A tryptophan at the start of a short helix is the most distinctive residue of this site on a bacterial DUF5615 domain-containing protein. Around it lie a proline, asparagines, a histidine and a lysine, with a phenylalanine farther along the surface.

Target sequence: MKVLLDHCVPQPLKNILTGHEVSHAFELGWQELHNGDLLAKAEQAFDILVTSDKNIVHQHDLSGKKLAVLVLWTNNWHELKIQSSRILLELDNLRSGDSRQMQ

Starting binder, a 90-residue minibinder: SALEIAIRELEEMLEWGRQYHRMKFRTFRRLYREYENSDDPRERRRIIREMRRQRREYENFLYNYAISLPFMLIELEELMREELEGGNDQ

Folding the sequences together gives this model.
Amino acid sequence: MKVLLDHCVPQPLKNILTGHEVSHAFELGWQELHNGDLLAKAEQAFDILVTSDKNIVHQHDLSGKKLAVLVLWTNNWHELKIQSSRILLELDNLRSGDSRQMQ
Amino acid sequence: SALEIAIRELEEMLEWGRQYHRMKFRTFRRLYREYENSDDPRERRRIIREMRRQRREYENFLYNYAISLPFMLIELEELMREELEGGNDQ
Repeated sequence: MKVLLDHCVPQPLKNILTGHEVSHAFELGWQELHNGDLLAKAEQAFDILVTSDKNIVHQHDLSGKKLAVLVLWTNNWHELKIQSSRILLELDNLRSGDSRQMQ
Repeated sequence: SALEIAIRELEEMLEWGRQYHRMKFRTFRRLYREYENSDDPRERRRIIREMRRQRREYENFLYNYAISLPFMLIELEELMREELEGGNDQ
């Protein structure tokens, strides 16, 4: 799957999402996009957006879209690394148009 | 190797932090300029609220970044020691 990590997600997460093609917002120059613009760009080029911004789930409806969104419970790298298997399982189970908030 | 992975993660963490700081300073500067250029009290209040939101987001980043780095450095130190002591007469 093509996965986009939002600016708020620690970049080393790219290395533990094996089996996915992972890009980071800082690599694309998208780090300053508002959520609506970020979602619109991500829909064009990615299958999954990973963020820690819980508001994105409540502010935007993904029904009928290809893009899915996973919301992490933290941007603490130590916690994310410890729970990496759980994050990968959630990514593998996402479907088009899903919005899933972890924890 | 586990050591090579840990080094890569640290390098990426440091680069992420550098880029995050740069992004936030650009945002704070933009908001300050918008405030200075506005005569509308409602727009000025909106800008102050956005500055607060951005500051709180930055504080959360700083906290989580600062907590994560010592763990990463401790792991790196241990892996270096294990490589040296693990019979690697490299």

Nothing here is measured: the structures and all changes in binding come from a model.

That tryptophan is the target's W77. The binder's first helix runs from it across the target's P12 and F26 to E32, while the second follows the target's N75, N76 and H78. Each mutant carries a pair of binder substitutions and is compared with the template, the best design so far.

## Mutant 1: M13Q and F61N

The binder's M13, in the first helix, lies against the target's P12 and W77, while F61, in the second, has no lasting contact. Computed binding goes down. Q13 keeps W77 but leaves P12, and although N61 hydrogen-bonds to the target's N75, the binder's N60 stops doing so. A polar amide may suit the two rings less well than methionine.

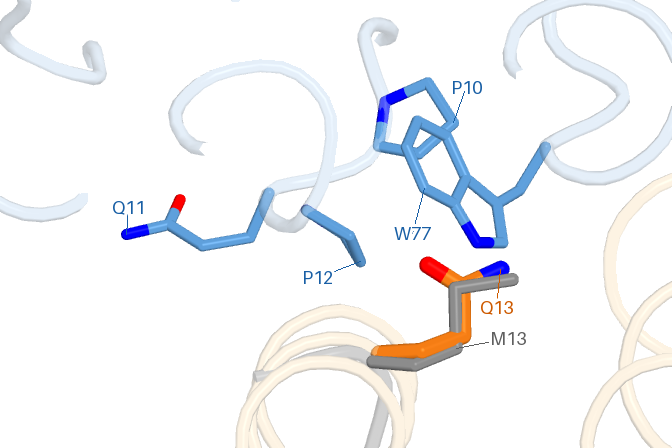
M13Q beside the target's P12 and W77, with the old side chain gray, the new one orange and target residues blue. Only one of the repeated predictions is pictured each time, with dashes for its possible hydrogen bonds; a bond that most other predictions lack is treated as absent in the text.

## Mutant 2: Y20P and I67F

Y20, in the binder's first helix, rests on the target's H7 and F26, and I67, in the second, only grazes the target's N76. Computed binding drops sharply, and the model cannot place the binder reliably. Proline lacks the backbone hydrogen a helix needs, so distortion is a likely cause, though the bulkier F67 may contribute.

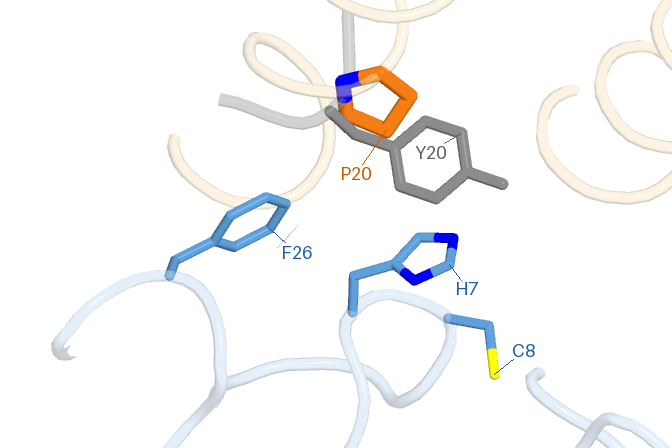
Y20P with the target's H7, C8 and F26.

## Mutant 3: N64D and E75K

On the binder's second helix, N64 hydrogen-bonds to the target's N75 and N76, and E75 forms a salt bridge with the target's K81. This pair lowers computed binding. D64 stays in place without those hydrogen bonds, K75 makes no stable contact, and the binder's N60 and S68 also lose hydrogen bonds. Either change could hurt, since aspartate cannot donate as an amide does and lysine cannot pair with lysine.

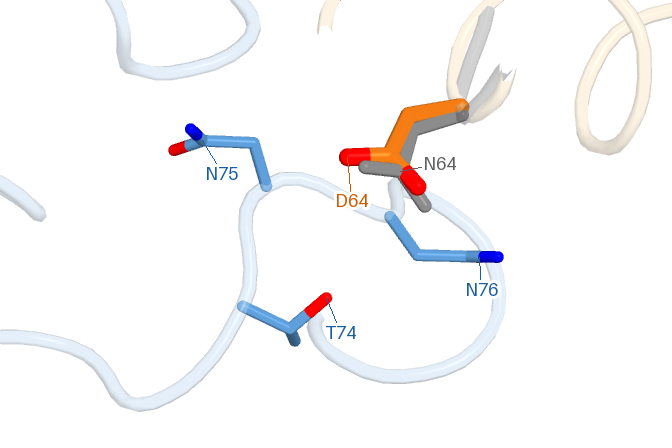
N64D with the target's T74, N75 and N76.

## Mutant 4: M23S and N60Q

The binder's M23 spreads from the first helix over the target's H7, F26, Q31 and E32, and N60 hydrogen-bonds to the target's N75. Computed binding falls. S23 trades that broad contact for a hydrogen bond to E32, and the longer Q60 merely brushes N75. The cost could come from either position.

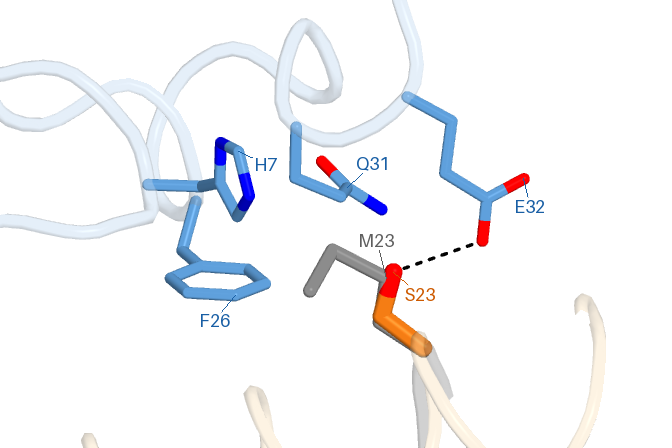
M23S with the target's H7, F26, Q31 and E32.

## Mutant 5: M13F and W16T

The binder's M13 touches the target's P12 and W77. A turn away, W16 lies along the target's V9, P10, Q11 and F26 and hydrogen-bonds to the backbone of H7 and V9. Computed binding goes down. F13 retains only W77, while T16 touches P10 and bonds to the Q11 backbone. Threonine is probably too small to replace the indole ring, though both substitutions shed contacts.

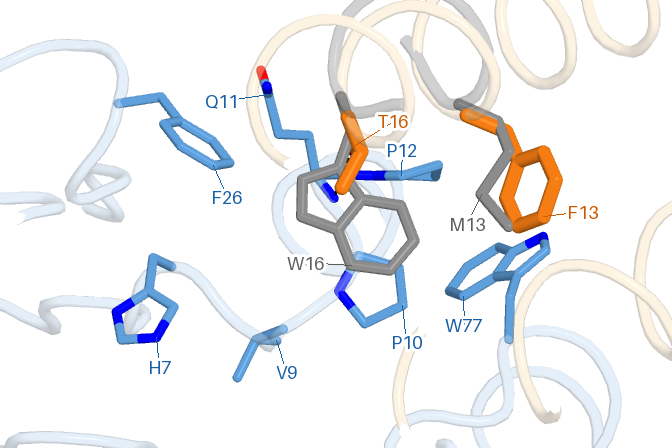
W16T and M13F with the target's H7, V9, P10, Q11, P12, F26 and W77.

## Mutant 6: W16I and M72V

The binder's W16 anchors to the target's loop around V9, and M72, in the second helix, leans on the target's W77. The result is a large fall in computed binding, with no dependable placement of the binder. Isoleucine has neither tryptophan's flat face nor its hydrogen-bond donor, which may explain the fall, but valine's share is unknown.

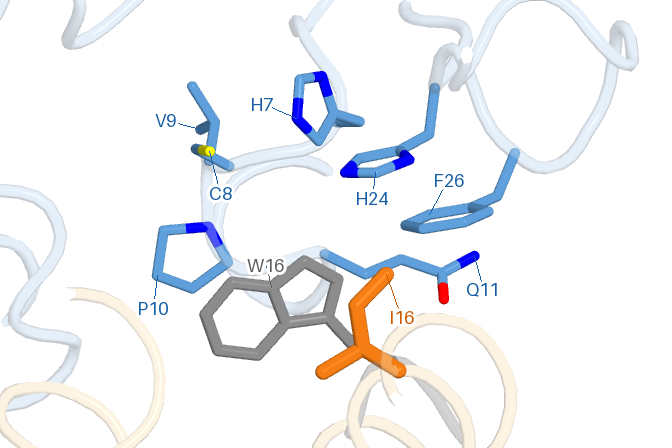
W16I with the target's H7 through Q11, H24 and F26.

## Mutant 7: W16M and Q19I

The binder's W16 and Q19 both meet the target's F26, and W16 also bonds to the target's loop backbone. Computed binding goes down steeply. M16 touches the target's C8, V9, P10 and F26, and I19 keeps F26, but the backbone hydrogen bonds are gone. Hydrophobic contact alone seems a poor substitute for an indole, although I19 could add to the loss.

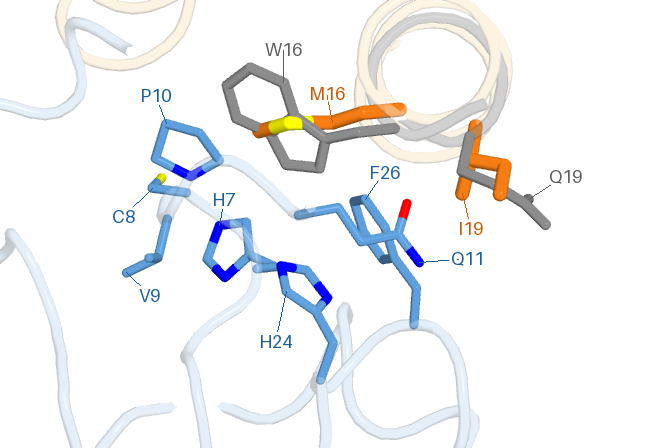
W16M and Q19I with the target's H7 through Q11, H24 and F26.

## Mutant 8: E12M and Y20F

E12, in the binder's first helix, touches the target's P12 and hydrogen-bonds to its N15, while Y20 sits against the target's H7 and F26. Computed binding goes up, and this mutant becomes the template. M12 extends across the target's Q11, P12, K14 and N15, F20 keeps the tyrosine's partners, and the binder's E57 now reaches H7. Wider packing or the removal of a hydroxyl with no target partner could account for the gain.

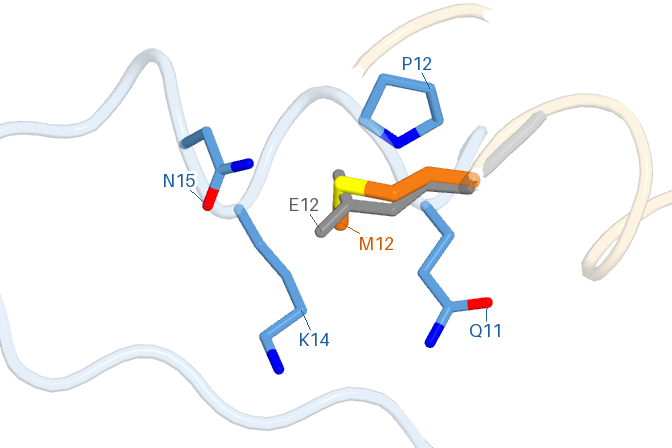
E12M with the target's Q11, P12, K14 and N15.

## Mutant 9: M13W and I67L

The binder's M13 contacts the target's P12 and W77, and I67 skims the target's N76. Computed binding holds about level, so the template stays. W13 reaches both rings and L67 remains peripheral. Unlike glutamine and phenylalanine, tryptophan preserves the P12 contact, which may be why it is tolerated.

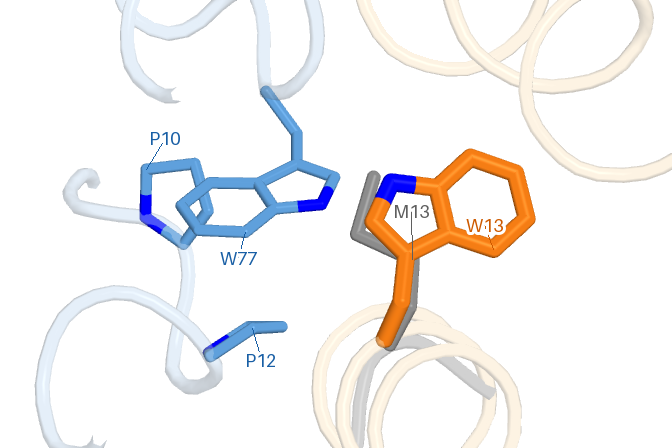
M13W with the target's P10, P12 and W77.

## Mutant 10: T27I and M72T

T27, in the binder's first helix, hardly reaches the target's E32, and M72 lies against the target's W77. Computed binding rises, and both substitutions join the template. I27 settles against E32, presumably along its carbon stem. T72 withdraws from W77, while the binder's E9 hydrogen-bonds to that ring and S68 packs against it, giving up hydrogen bonds of its own. The binder's I67 also closes on the target's N76. Either the added contact or this rearrangement may be responsible.

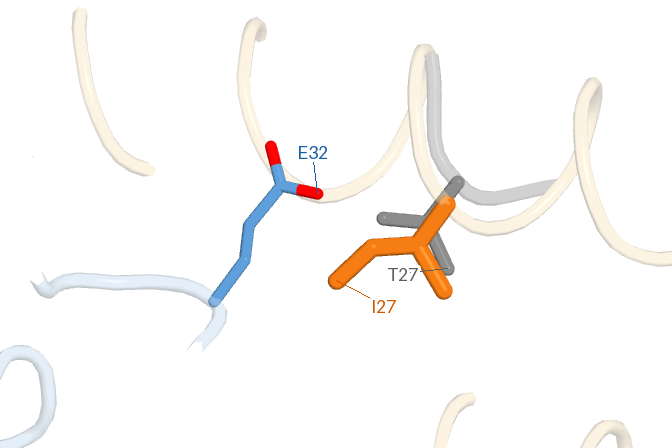
T27I with the target's E32.

## Mutant 11: M12E and Q19N

The binder's M12 covers the target's Q11, P12, K14 and N15, and Q19 touches the target's F26. Computed binding is essentially unchanged, and the template is kept. E12 retains only P12, while N19 holds F26 and adds a hydrogen bond to Q11. That bond may offset the lost packing, or methionine may have mattered less than F20 in mutant 8.

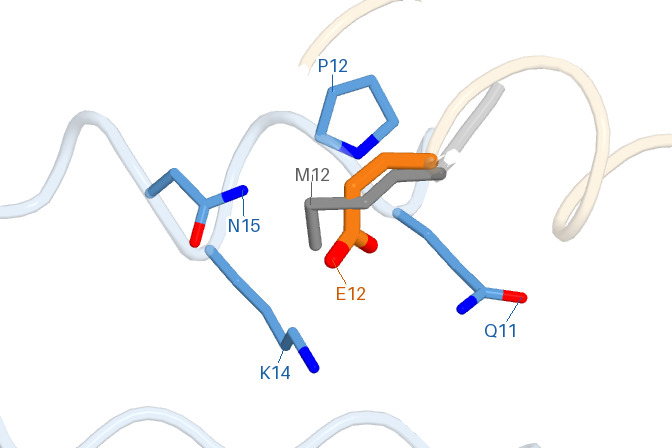
M12E with the target's Q11, P12, K14 and N15.

## Mutant 12: F61A and S68D

In the binder's second helix, F61 lightly touches the target's N75, and S68 nestles among the target's N76, W77 and H78. Computed binding falls a long way. Yet D68 keeps those neighbors and adds hydrogen bonds to H78 and the backbone there. A61 loses touch, and the binder's W16, F20 and N60 part from the target's V9, H7 and N75, respectively. The contacts do not readily explain so large a drop; burying a charge or removing the F61 ring may be costly.

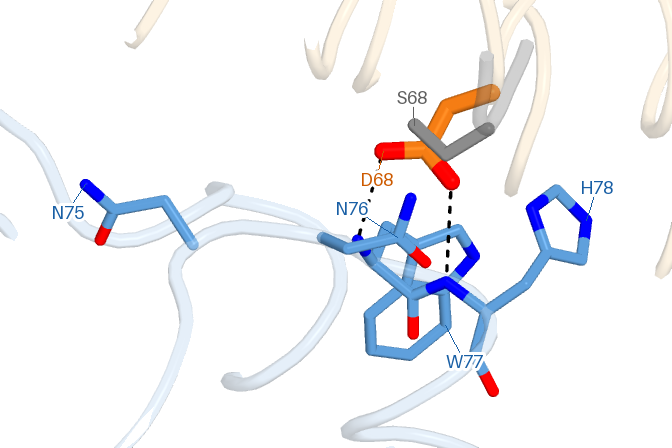
S68D with the target's N75, N76, W77 and H78.

## Mutant 13: M23S and Y65N

The binder's M23 spans the target's H7, F26, Q31 and E32, whereas Y65, in the second helix, has no regular target partner. Down goes computed binding. S23 touches F26 and hydrogen-bonds to E32, N65 makes no lasting contact, and the binder's I67 leaves the target's N76. Reduced packing at position 23 is one possible cause, and an indirect effect of losing the tyrosine is another.

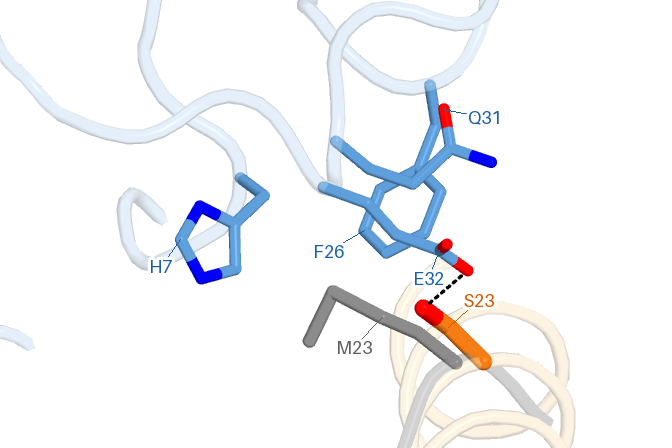
M23S with the target's H7, F26, Q31 and E32.

## Mutant 14: Q19N and M23S

The binder's Q19 and M23 share the target's F26, with M23 also reaching H7, Q31 and E32. Computed binding hardly moves, leaving the template in place. S23 keeps only F26, but N19 and the backbone of the binder's W16 hydrogen-bond to the target's Q11. Serine is therefore tolerable here: either N19 compensates, or the accompanying substitutions caused much of the loss in mutants 4 and 13.

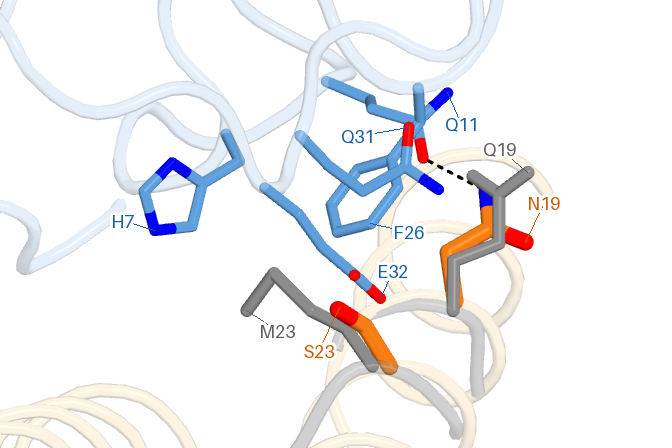
M23S and Q19N with the target's H7, Q11, F26, Q31 and E32.

## Mutant 15: E9D and Y65N

E9, early in the binder's first helix, touches the target's P12, hydrogen-bonds to its W77 and forms a salt bridge with its K81. The binder's Y65 makes no consistent contact. Computed binding declines. D9 keeps only P12, suggesting that the same charge on a shorter side chain cannot reach its partners. N65 still has no stable partner, but it also appears in mutant 13 and may share the blame.

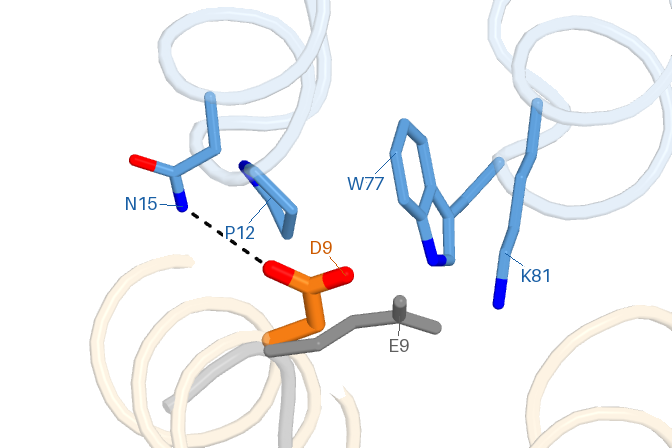
E9D with the target's P12, N15, W77 and K81.

## Mutant 16: N64Q and T72W

The binder's N64 sits against the target's N75 and N76, hydrogen-bonding to N75, and T72 just brushes the target's W77. Computed binding goes down. Q64 shifts its hydrogen bond to N76. W72 meets W77, but the binder's E9 loses its bond to that ring, and S68 and I67 lose packing. The bulky indole may crowd out these interactions, though the longer amide could also disturb the fit.

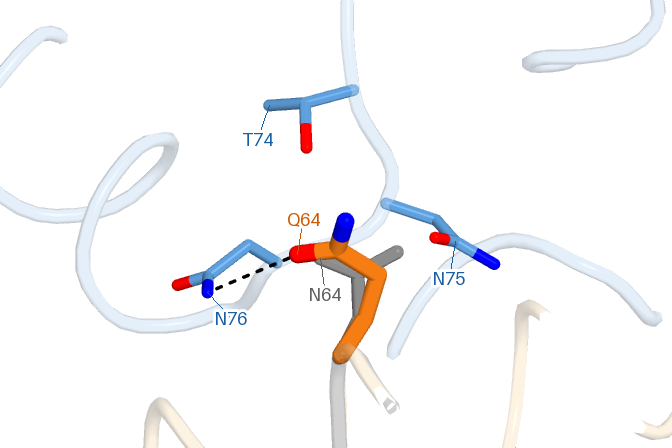
N64Q with the target's T74, N75 and N76.

## Mutant 17: F20E and F71S

The binder's F20 rests against the target's H7 and F26, and F71, in the second helix, against the target's H78. The pair brings computed binding down. E20 keeps both neighbors and hydrogen-bonds to H7, but the binder's E57 loses its own bond to H7, and S71 falls out of contact. The new bond seems only to replace an old one, while the interface gives up aromatic surface on both helices.

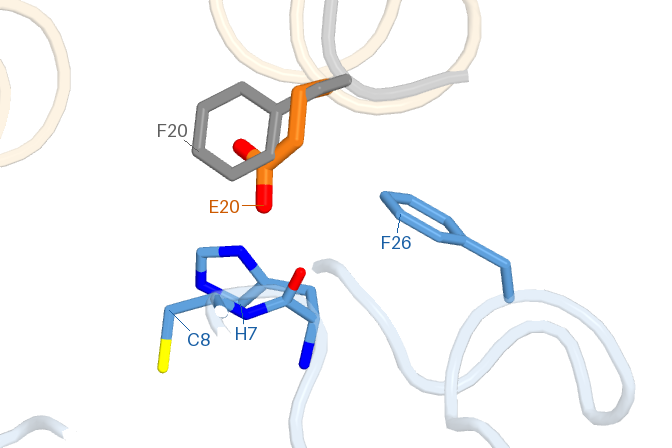
F20E with the target's H7, C8 and F26.

## What this target asks of a binder

The best design is mutant 10, which carries E12M, Y20F, T27I and M72T. Its modelled interface is confident, and its computed binding is higher than at the start.

Final sequence: SALEIAIRELEMMLEWGRQFHRMKFRIFRRLYREYENSDDPRERRRIIREMRRQRREYENFLYNYAISLPFTLIELEELMREELEGGNDQ

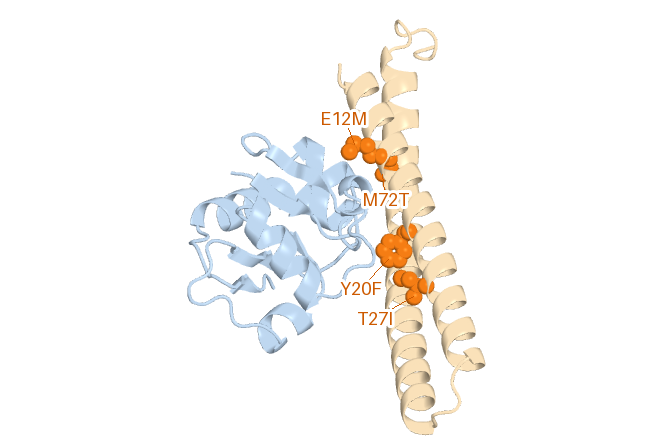
The final complex, with the target pale blue, the binder pale orange and side chains that differ from the start as orange spheres.

Because substitutions come in pairs, each positional preference is an inference. The predictions most consistently favor tryptophan at binder position 16, where it covers the target's V9 to Q11 and F26 while hydrogen-bonding to the loop backbone. Along the same helix, they favor a full-length glutamate at 9 for the target's W77 and K81, methionine or tryptophan at 13 for its P12 and W77, and phenylalanine at 20 for its H7 and F26. Isoleucine at 27 suits the target's E32, which also pairs with the binder's R26 and R30. Methionines at 12 and 23 pack broadly, but either can be replaced when 19 is asparagine.

On the binder's second helix, the predictions favor asparagines at 60 and 64 for the target's N75, small neutral residues at 68 and 72 near its W77, phenylalanine at 71 for its H78, and glutamate at 75 for its K81.

They argue against replacing the binder's W16, putting proline or a charge at 20, a charge at 68 or lysine at 75, and stripping the rings from 61 and 65, little as those touch the target. An added hydrogen bond is no guarantee of higher computed binding when packing or other bonds are lost with it.